# Nanobody mutations against a FeoA-like domain

The target was a ferrous iron transporter FeoA-like domain-containing protein from Rhodospirillaceae: MTHLSPQTSQGQTAPVTVRALPLGEAREGDVVRVITFRGGGRAVEELLAAGLTPGRVCSVAGMGPGGAVLVDFEGRRLAIGGNVARDIWVRLVGA

The starting binder was a 121-residue nanobody (VHH): QVQLQESGGGLVQAGGSLRLSCAASGRTERIPNMGWFRQAPGKEREFVAAIIVRTGGPNYADSVKGRFTISRDNAKNTVYLQMNSLKPEDTAVYYCAAFVWIPLGYVDIYWGQGTQVTVSS

Structure prediction before any mutation:
């Protein structure tokens, strides 16, 4: 969460600008932080309930058929379909 | 630039309710995703709820689901968080956030100044 916190030096709240990409464009072995979601629906609701929320750090454990992505976080492993993975916007940790 | 102003925080007893508001001003026509985060003393800022303009669906952290309701009035560029059945662990500064996609793979994250919510037993 601290990487999303605002920083201002001019008395006005400036945005925090981050370089982000769709989760489906990440590579196996990447460590990413969830920034936001571009779409909604039941699949996103289930991911949020499972703890894949904005600010969460996870690792990409693998890529599957149809652009599916396998992610690890907090001792859990979730499979995310390719159509949903393109709506999850993340930044690379350490980049 | 987008400016966000939270209001509606305060002191309330456990089991009570509060309604937070977040008014957006400036270049508000390009804000597809707005939401709420909270930060308790000594803890990291955590996600609470978000609403995505394009799809309209509300989304919640598991800890608040069923108790909090997020809504958006696009005509007023305002997002609301109705907080019911409040617990002492909901005590935090609540921050509004807006996410704006920028060309070439960037996202701007705008934050409000925060509004204090204190839930006493």
């Amino acid at each position: 969460m601290t990487h999303l916190s605002p920083q201002t030096s001019q008395g006005q709240t400036a945005p925090v600008t981050v370089r982000a990409l769709p989760l489906g464009e990440a590579r196996e072995g990447d460590v990413v932080r969830v920034i936001t979601f571009r779409g909604g629906g039941r699949a996103v609701e289930e991911l949020l309930a499972a703890g894949l929320t904005p600010g969460r750090v996870c690792s990409v454990a693998g890529m599957g058929p149809g652009g599916a992505v396998l992610v690890d976080f907090e001792g859990r492993r979730l499979a995310i379909g390719g159509n949903v993975a393109r709506d999850i916007w993340v930044r690379l940790v350490g980049a | 630039q987008v400016q966000l102003q939270e209001s509606g925080g305060g002191l309330v007893q456990a089991g009570g309710s509060l309604r937070l508001s977040c008014a957006a001003s400036g270049r508000t026509e390009r804000i597809p995703n707005m939401g709420w985060f909270r930060q308790a003393p000594g803890k990291e800022r955590e996600f609470v709820a978000a609403i995505i303009v394009r799809t309209g669906g509300p989304n919640y952290a598991d800890s608040v689901k069923g108790r909090f309701t997020i809504s958006r009035d696009n005509a007023k560029n305002t997002v609301y968080l109705q907080m019911n059945s409040l617990k002492p662990e909901d005590t935090a500064v609540y921050y509004c956030a807006a996410f704006v996609w920028i060309p070439l793979g960037y996202v701007d994250i705008y934050w409000g100044q925060g509004t204090q919510v204190t839930v006493s037993s």

The site centred on target strand residues V16–R19, whose backbone paired with the binder's CDR3, and a patch formed by target I35–R38 and W89. CDR1 and CDR2 met target T36–G40, while the framework covered target L48, T53, P54 and the N-terminus. Numbering is sequential along each chain and follows no antibody scheme. All structures and binding outcomes here were computed, not measured.

## 1. W101F

In CDR3, W101 lay against target T36, F37, R38 and W89. In the prediction, W101F seemed to help binding, and this design became the baseline. Phenylalanine kept the same partners, while binder E44 lost its packing against target T2. The smaller ring may have fitted more comfortably, but the contacts did not explain the gain.

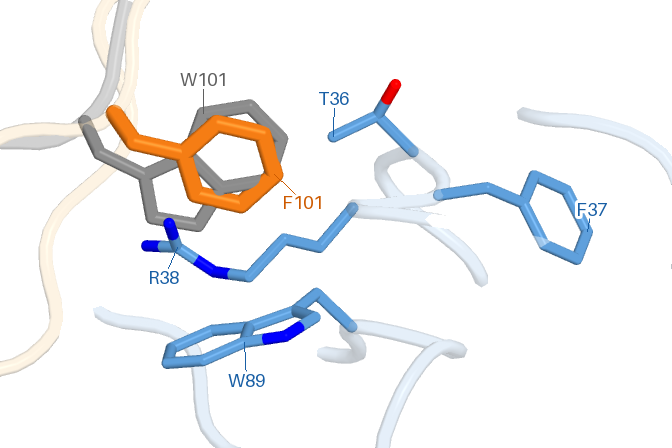
W101F, with the old side chain in gray, the new one in orange, and target T36, F37, R38 and W89 in blue. Here and below, any dashes link polar atoms that lie close in one sampled model; the text follows the consensus of the predictions, so the two can differ.

## 2. N33W

N33 in CDR1 hydrogen-bonded to target T36 and the backbone of target F37. With N33W introduced, predicted affinity fell, and the baseline stood. Tryptophan still bonded to target T36 and packed against it, F37 and P54, but lost the backbone bond. CDR2 contacts also shifted, suggesting that the bulky ring disturbed its surroundings.

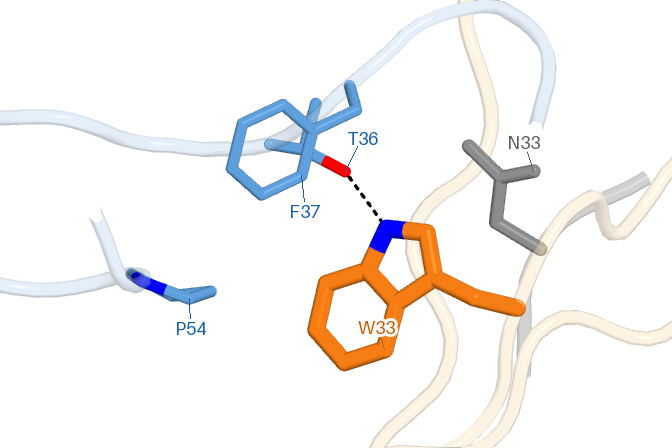
N33W beside target T36, F37 and P54.

## 3. V107S and I109F

In CDR3, V107 paired with the backbone of target V18 and touched I35; I109 paired with target V16 and touched L4 and V18. Together, the mutations sharply decreased predicted affinity and were dropped. No reliable bound structure emerged. A polar serine or an oversized phenylalanine may have undermined the hydrophobic packing along the paired strands.

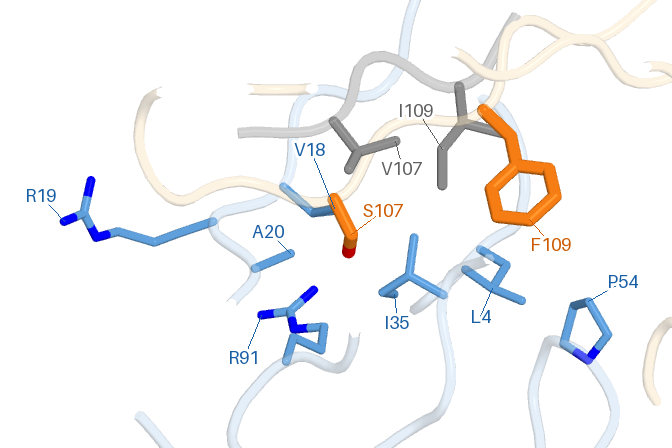
V107S and I109F overlaid on the baseline pose, near target L4, V18 and I35.

## 4. T55R and Y110D

T55 in CDR2 rested on target G40, and Y110 in CDR3 on target P15. The variant was predicted to bind far less strongly and was discarded. Its placement was too uncertain to assign contacts. Arginine may have crowded the target's glycine-rich loop, or aspartate may have been a poor partner for the proline.

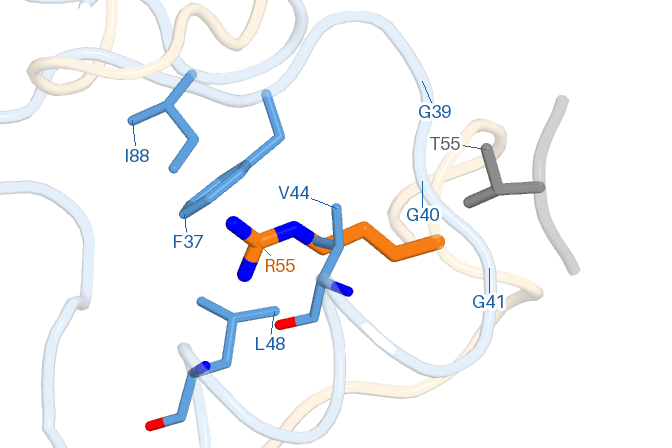
T55R overlaid on the baseline pose, near target G39, G40 and G41.

## 5. N33Y and T55N

Binder N33 hydrogen-bonded to target T36 and F37, while binder T55 touched target G40. Carrying both mutations, the binder was impaired in modelled binding, so neither was kept. Tyrosine packed against target F37 without either hydrogen bond, binder N55 found no stable partner, and binder I52 lost target F37. Any of these losses could have contributed.

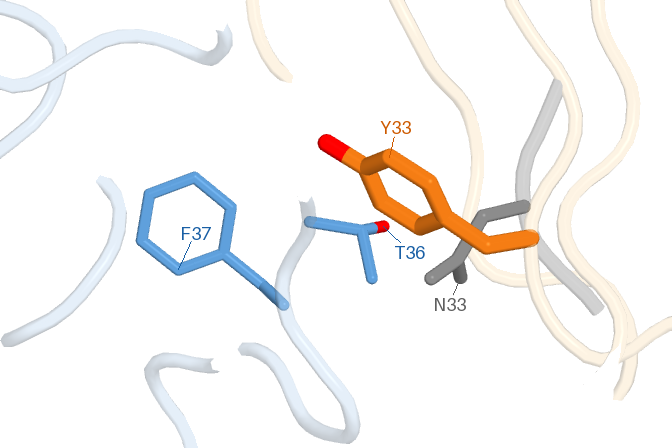
N33Y beside target T36 and F37.

## 6. Y106H and V107S

Y106 in CDR3 lay across target T17 and R19, hydrogen-bonding to the latter; binder V107 met target V18 and I35. The pair seemed to hurt predicted binding badly and was rejected. No dependable pose was found. V107S was shared with design 3, casting suspicion on the lost hydrophobic side chain, although it was never tested alone.

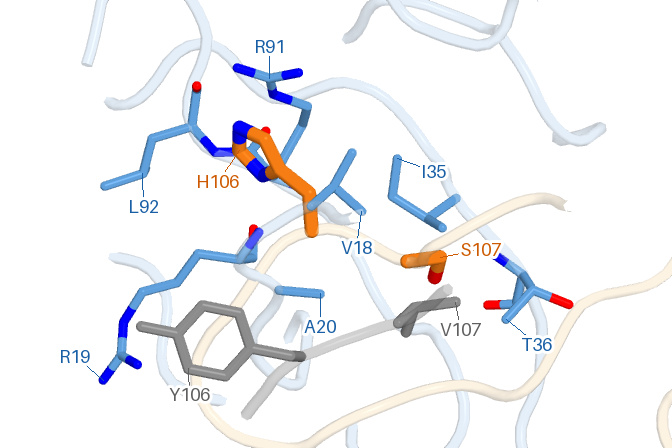
Y106H and V107S overlaid on the baseline pose, near target V18, R19 and I35.

## 7. F101V

Binder F101 covered target T36, F37, R38 and W89. With F101V introduced, computed affinity fell, and phenylalanine stayed. Valine reached only target W89. A short, branched side chain was probably a poor substitute for a flat ring on this patch.

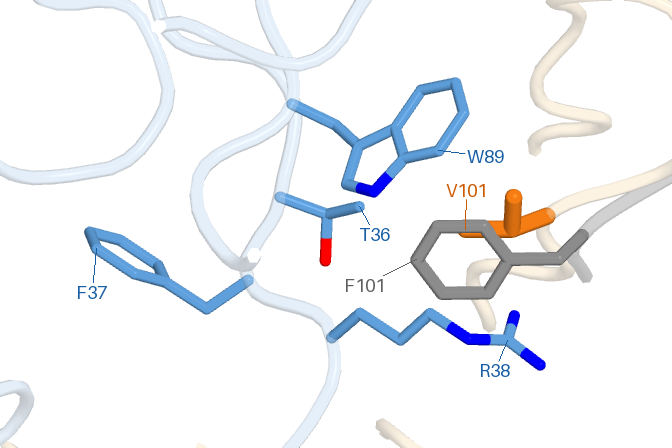
F101V beside target T36, F37, R38 and W89.

## 8. L104G

L104 in CDR3 met target R19 through a backbone hydrogen bond. L104G increased predicted affinity and joined the baseline. Glycine made no lasting target contact, and binder W111 lost its bond to target L4 and its packing on P6. The contacts therefore offered no explanation, though glycine may have eased strain in the loop.

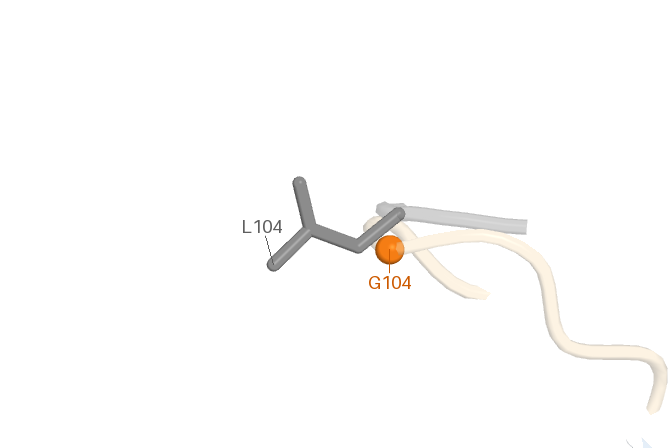
L104G, with no target residue near enough to be drawn.

## 9. N33F and G105W

Binder N33 hydrogen-bonded to target T36 and F37, and G105 in CDR3 paired with the backbone of target A20. The variant was expected to bind about as strongly as the baseline, which was retained. Phenylalanine traded the hydrogen bonds for packing against target F37, L48 and P54. Tryptophan kept the backbone pairing and added target L21, P22, E25 and W89. Gains and losses may have cancelled.

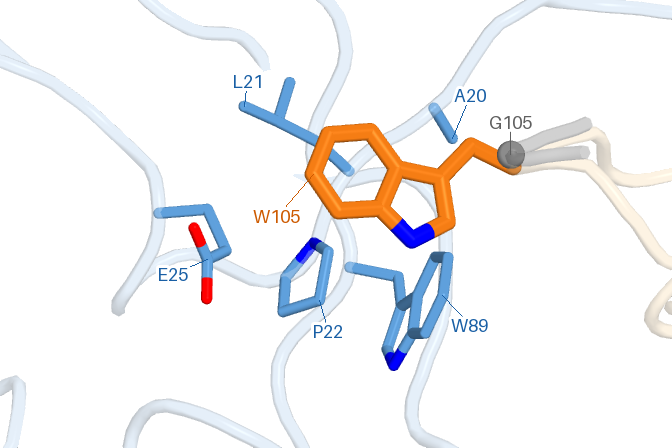
G105W beside target A20, L21, P22, E25 and W89.

## 10. F101M

Binder F101 now contacted target T36, R38 and W89. Carrying F101M, the binder was predicted to be weaker than the baseline and was set aside. Methionine kept target R38 and W89 but lost T36. As with valine, hydrophobicity without a ring appeared insufficient.

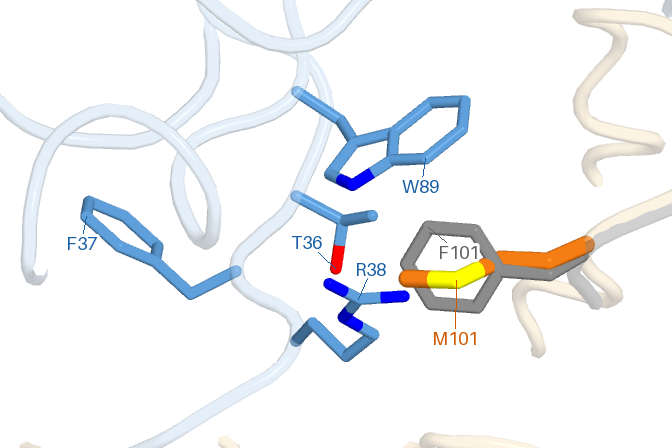
F101M beside target T36, F37, R38 and W89.

## 11. T55S and V107I

Binder T55 touched target G39 and G40, hydrogen-bonding to the latter's backbone; binder V107 paired with target V18 and touched I35. The combination seemed to help modelled binding, and both mutations were carried forward.

Serine only grazed target G39 and G41. Isoleucine kept valine's contacts and added target A20 and W89. In the framework, R45 gained target P6 and W111 recovered the contacts lost in design 8. Fuller hydrophobic packing at binder position 107 was a plausible cause, but neither mutation was isolated.

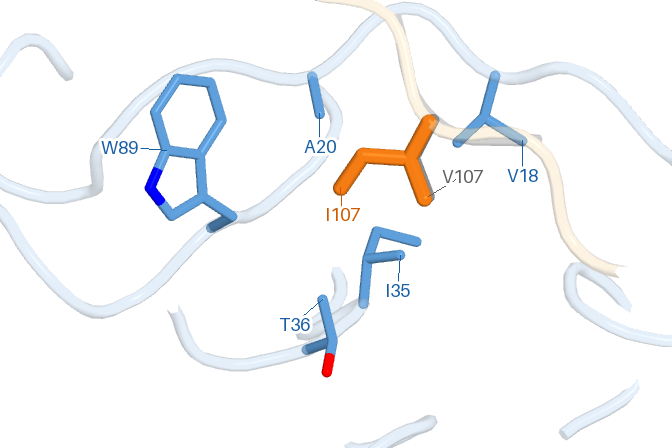
V107I among target V18, A20, I35, T36 and W89.

## 12. F99Y and D108W

In CDR3, F99 sat on target I35 and T36, while D108 touched target P15 and hydrogen-bonded to T17. With both mutations introduced, predicted affinity fell steeply, leaving the baseline in place. Tyrosine kept the same partners, and tryptophan lay against target P15 and T17 without the bond. Burying a hydroxyl or accommodating the large indole may have been costly; the contacts alone hardly explained so large a drop.

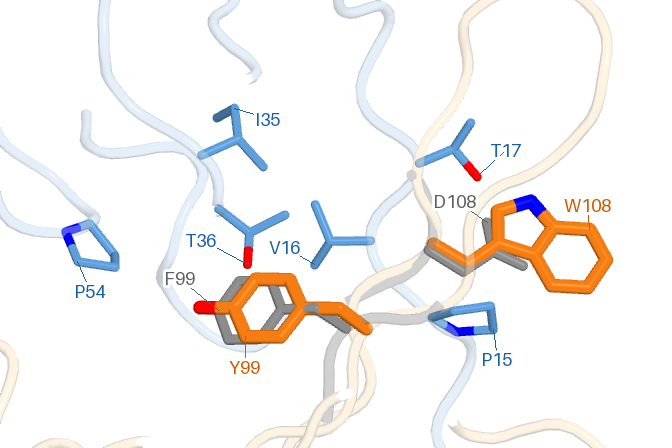
F99Y and D108W near target P15, T17, I35 and T36.

## 13. V53L and F101I

V53 in CDR2 brushed target G39, and binder F101 covered target T36, R38 and W89. These mutations greatly decreased computed affinity and were not adopted. Leucine skimmed target G39 and G40, and isoleucine retained phenylalanine's partners, so the contacts gave no clear cause. The result fitted a preference for a ring at binder position 101, though V53L may have contributed.

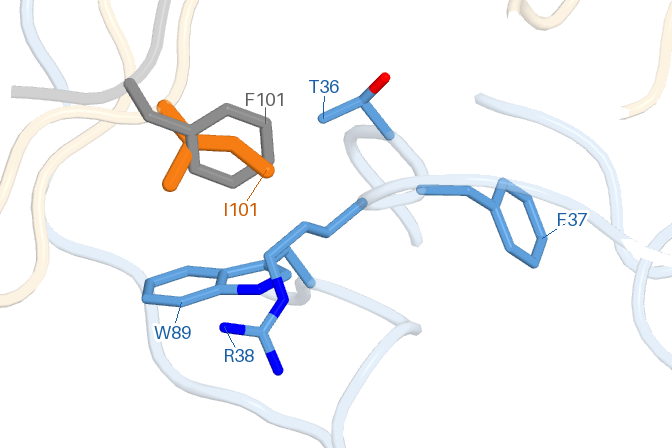
F101I beside target T36, F37, R38 and W89.

## 14. P32D and I52T

P32 in CDR1 had no consistent target contact, and I52 in CDR2 leaned on target F37. The variant was predicted to bind more strongly and became the baseline.

Aspartate formed a salt bridge with target R38, while threonine lightly touched target F37, R38 and G39. Binder N59 gained a bond to the backbone of target G39, and binder D62 reached target A49. However, binder N33 lost its bond to target F37, and binder R54 lay near the like charge of target R38. The salt bridge may have outweighed these costs, but its effect could not be separated from that of I52T.

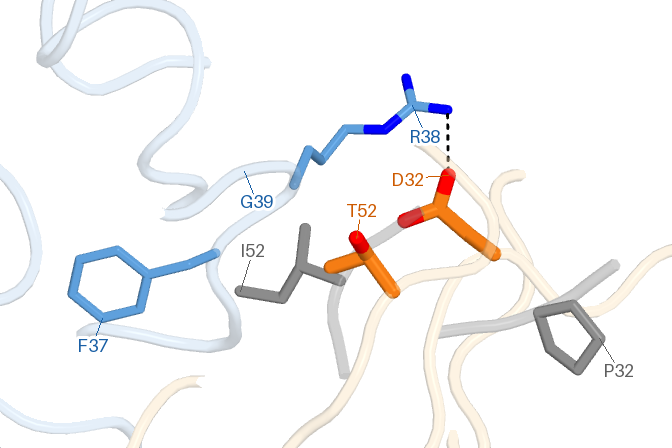
P32D and I52T near target F37, R38 and G39, with the old binder overlaid on the new pose.

## 15. G104A and D108M

Binder G104 just reached target R19, and binder D108 touched target P15 and bonded to T17. Carrying both mutations, the binder was essentially unchanged in predicted binding, and neither was kept. Alanine had no regular partner, and methionine retained only target P15. The hydrogen bond to target T17 thus appeared dispensable, at least in this pairing.

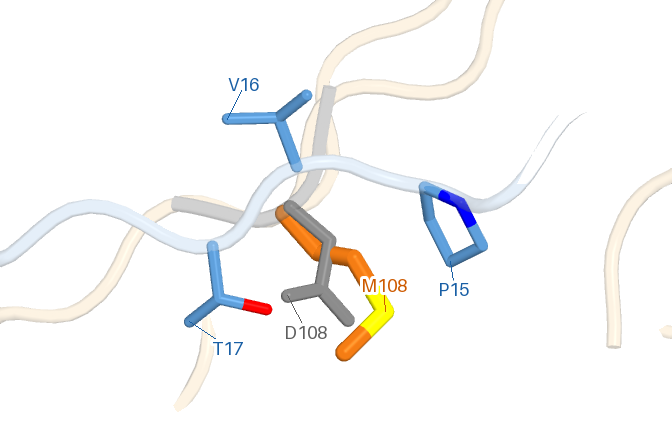
D108M beside target P15, V16 and T17.

## 16. F101Y and Y110N

Binder F101 lay on target T36, R38 and W89, and binder Y110 on target P15. The pair seemed not to matter for computed binding, so the baseline stood. The new tyrosine packed only against target W89, and asparagine scarcely reached target P15. New CDR2 contacts may have compensated: R54 packed against target R38 and formed a salt bridge with target D87, and S55 paired with the backbone of target G40.

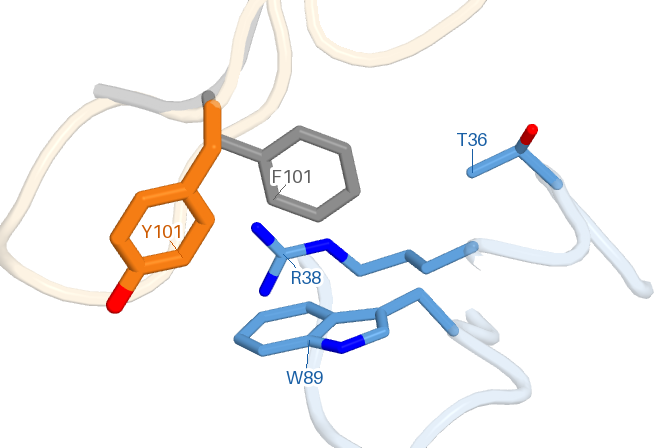
F101Y beside target T36, R38 and W89.

## The best design and what the target favored

Design 14 was the best, carrying P32D, I52T, T55S, W101F, L104G and V107I: QVQLQESGGGLVQAGGSLRLSCAASGRTERIDNMGWFRQAPGKEREFVAAITVRSGGPNYADSVKGRFTISRDNAKNTVYLQMNSLKPEDTAVYYCAAFVFIPGGYIDIYWGQGTQVTVSS

It was predicted to bind far better than the starting nanobody, with a confidently modelled interface.

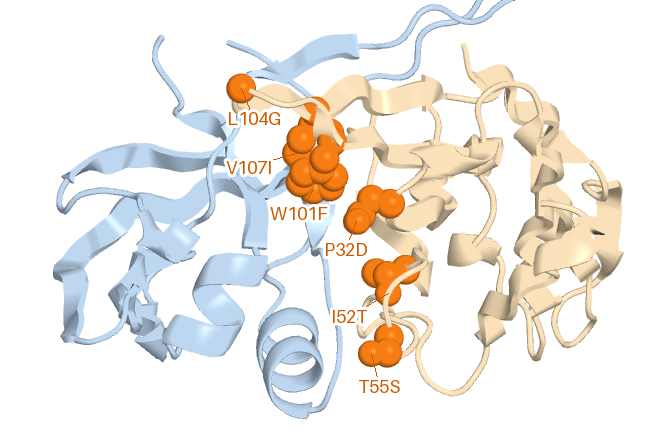
The final complex, with the target in pale blue, the binder in pale orange and the mutated side chains as orange spheres.

The predictions favored a CDR3 whose backbone at 105, 107 and 109 paired with target A20, V18 and V16, supported by aliphatic side chains at 107 and 109. Binder F99 and F101 covered the patch around target T36. Position 101 preferred a compact aromatic ring, and glycine beat leucine at 104.

Around this core, the favored design placed an acidic residue at 32 opposite target R38, and small polar residues at 33, 52 and 55. In the framework, F37 and F47 covered target P54, W111 lay along target L4–P6, and K65 formed a salt bridge with target E45.

The predictions argued against non-aromatic residues at 101 and tryptophan at 33. Designs containing V107S, T55R with Y110D, or F99Y with D108W fared far worse, although those mutations were only tested in pairs. Additional contacts alone did not reliably improve predicted binding.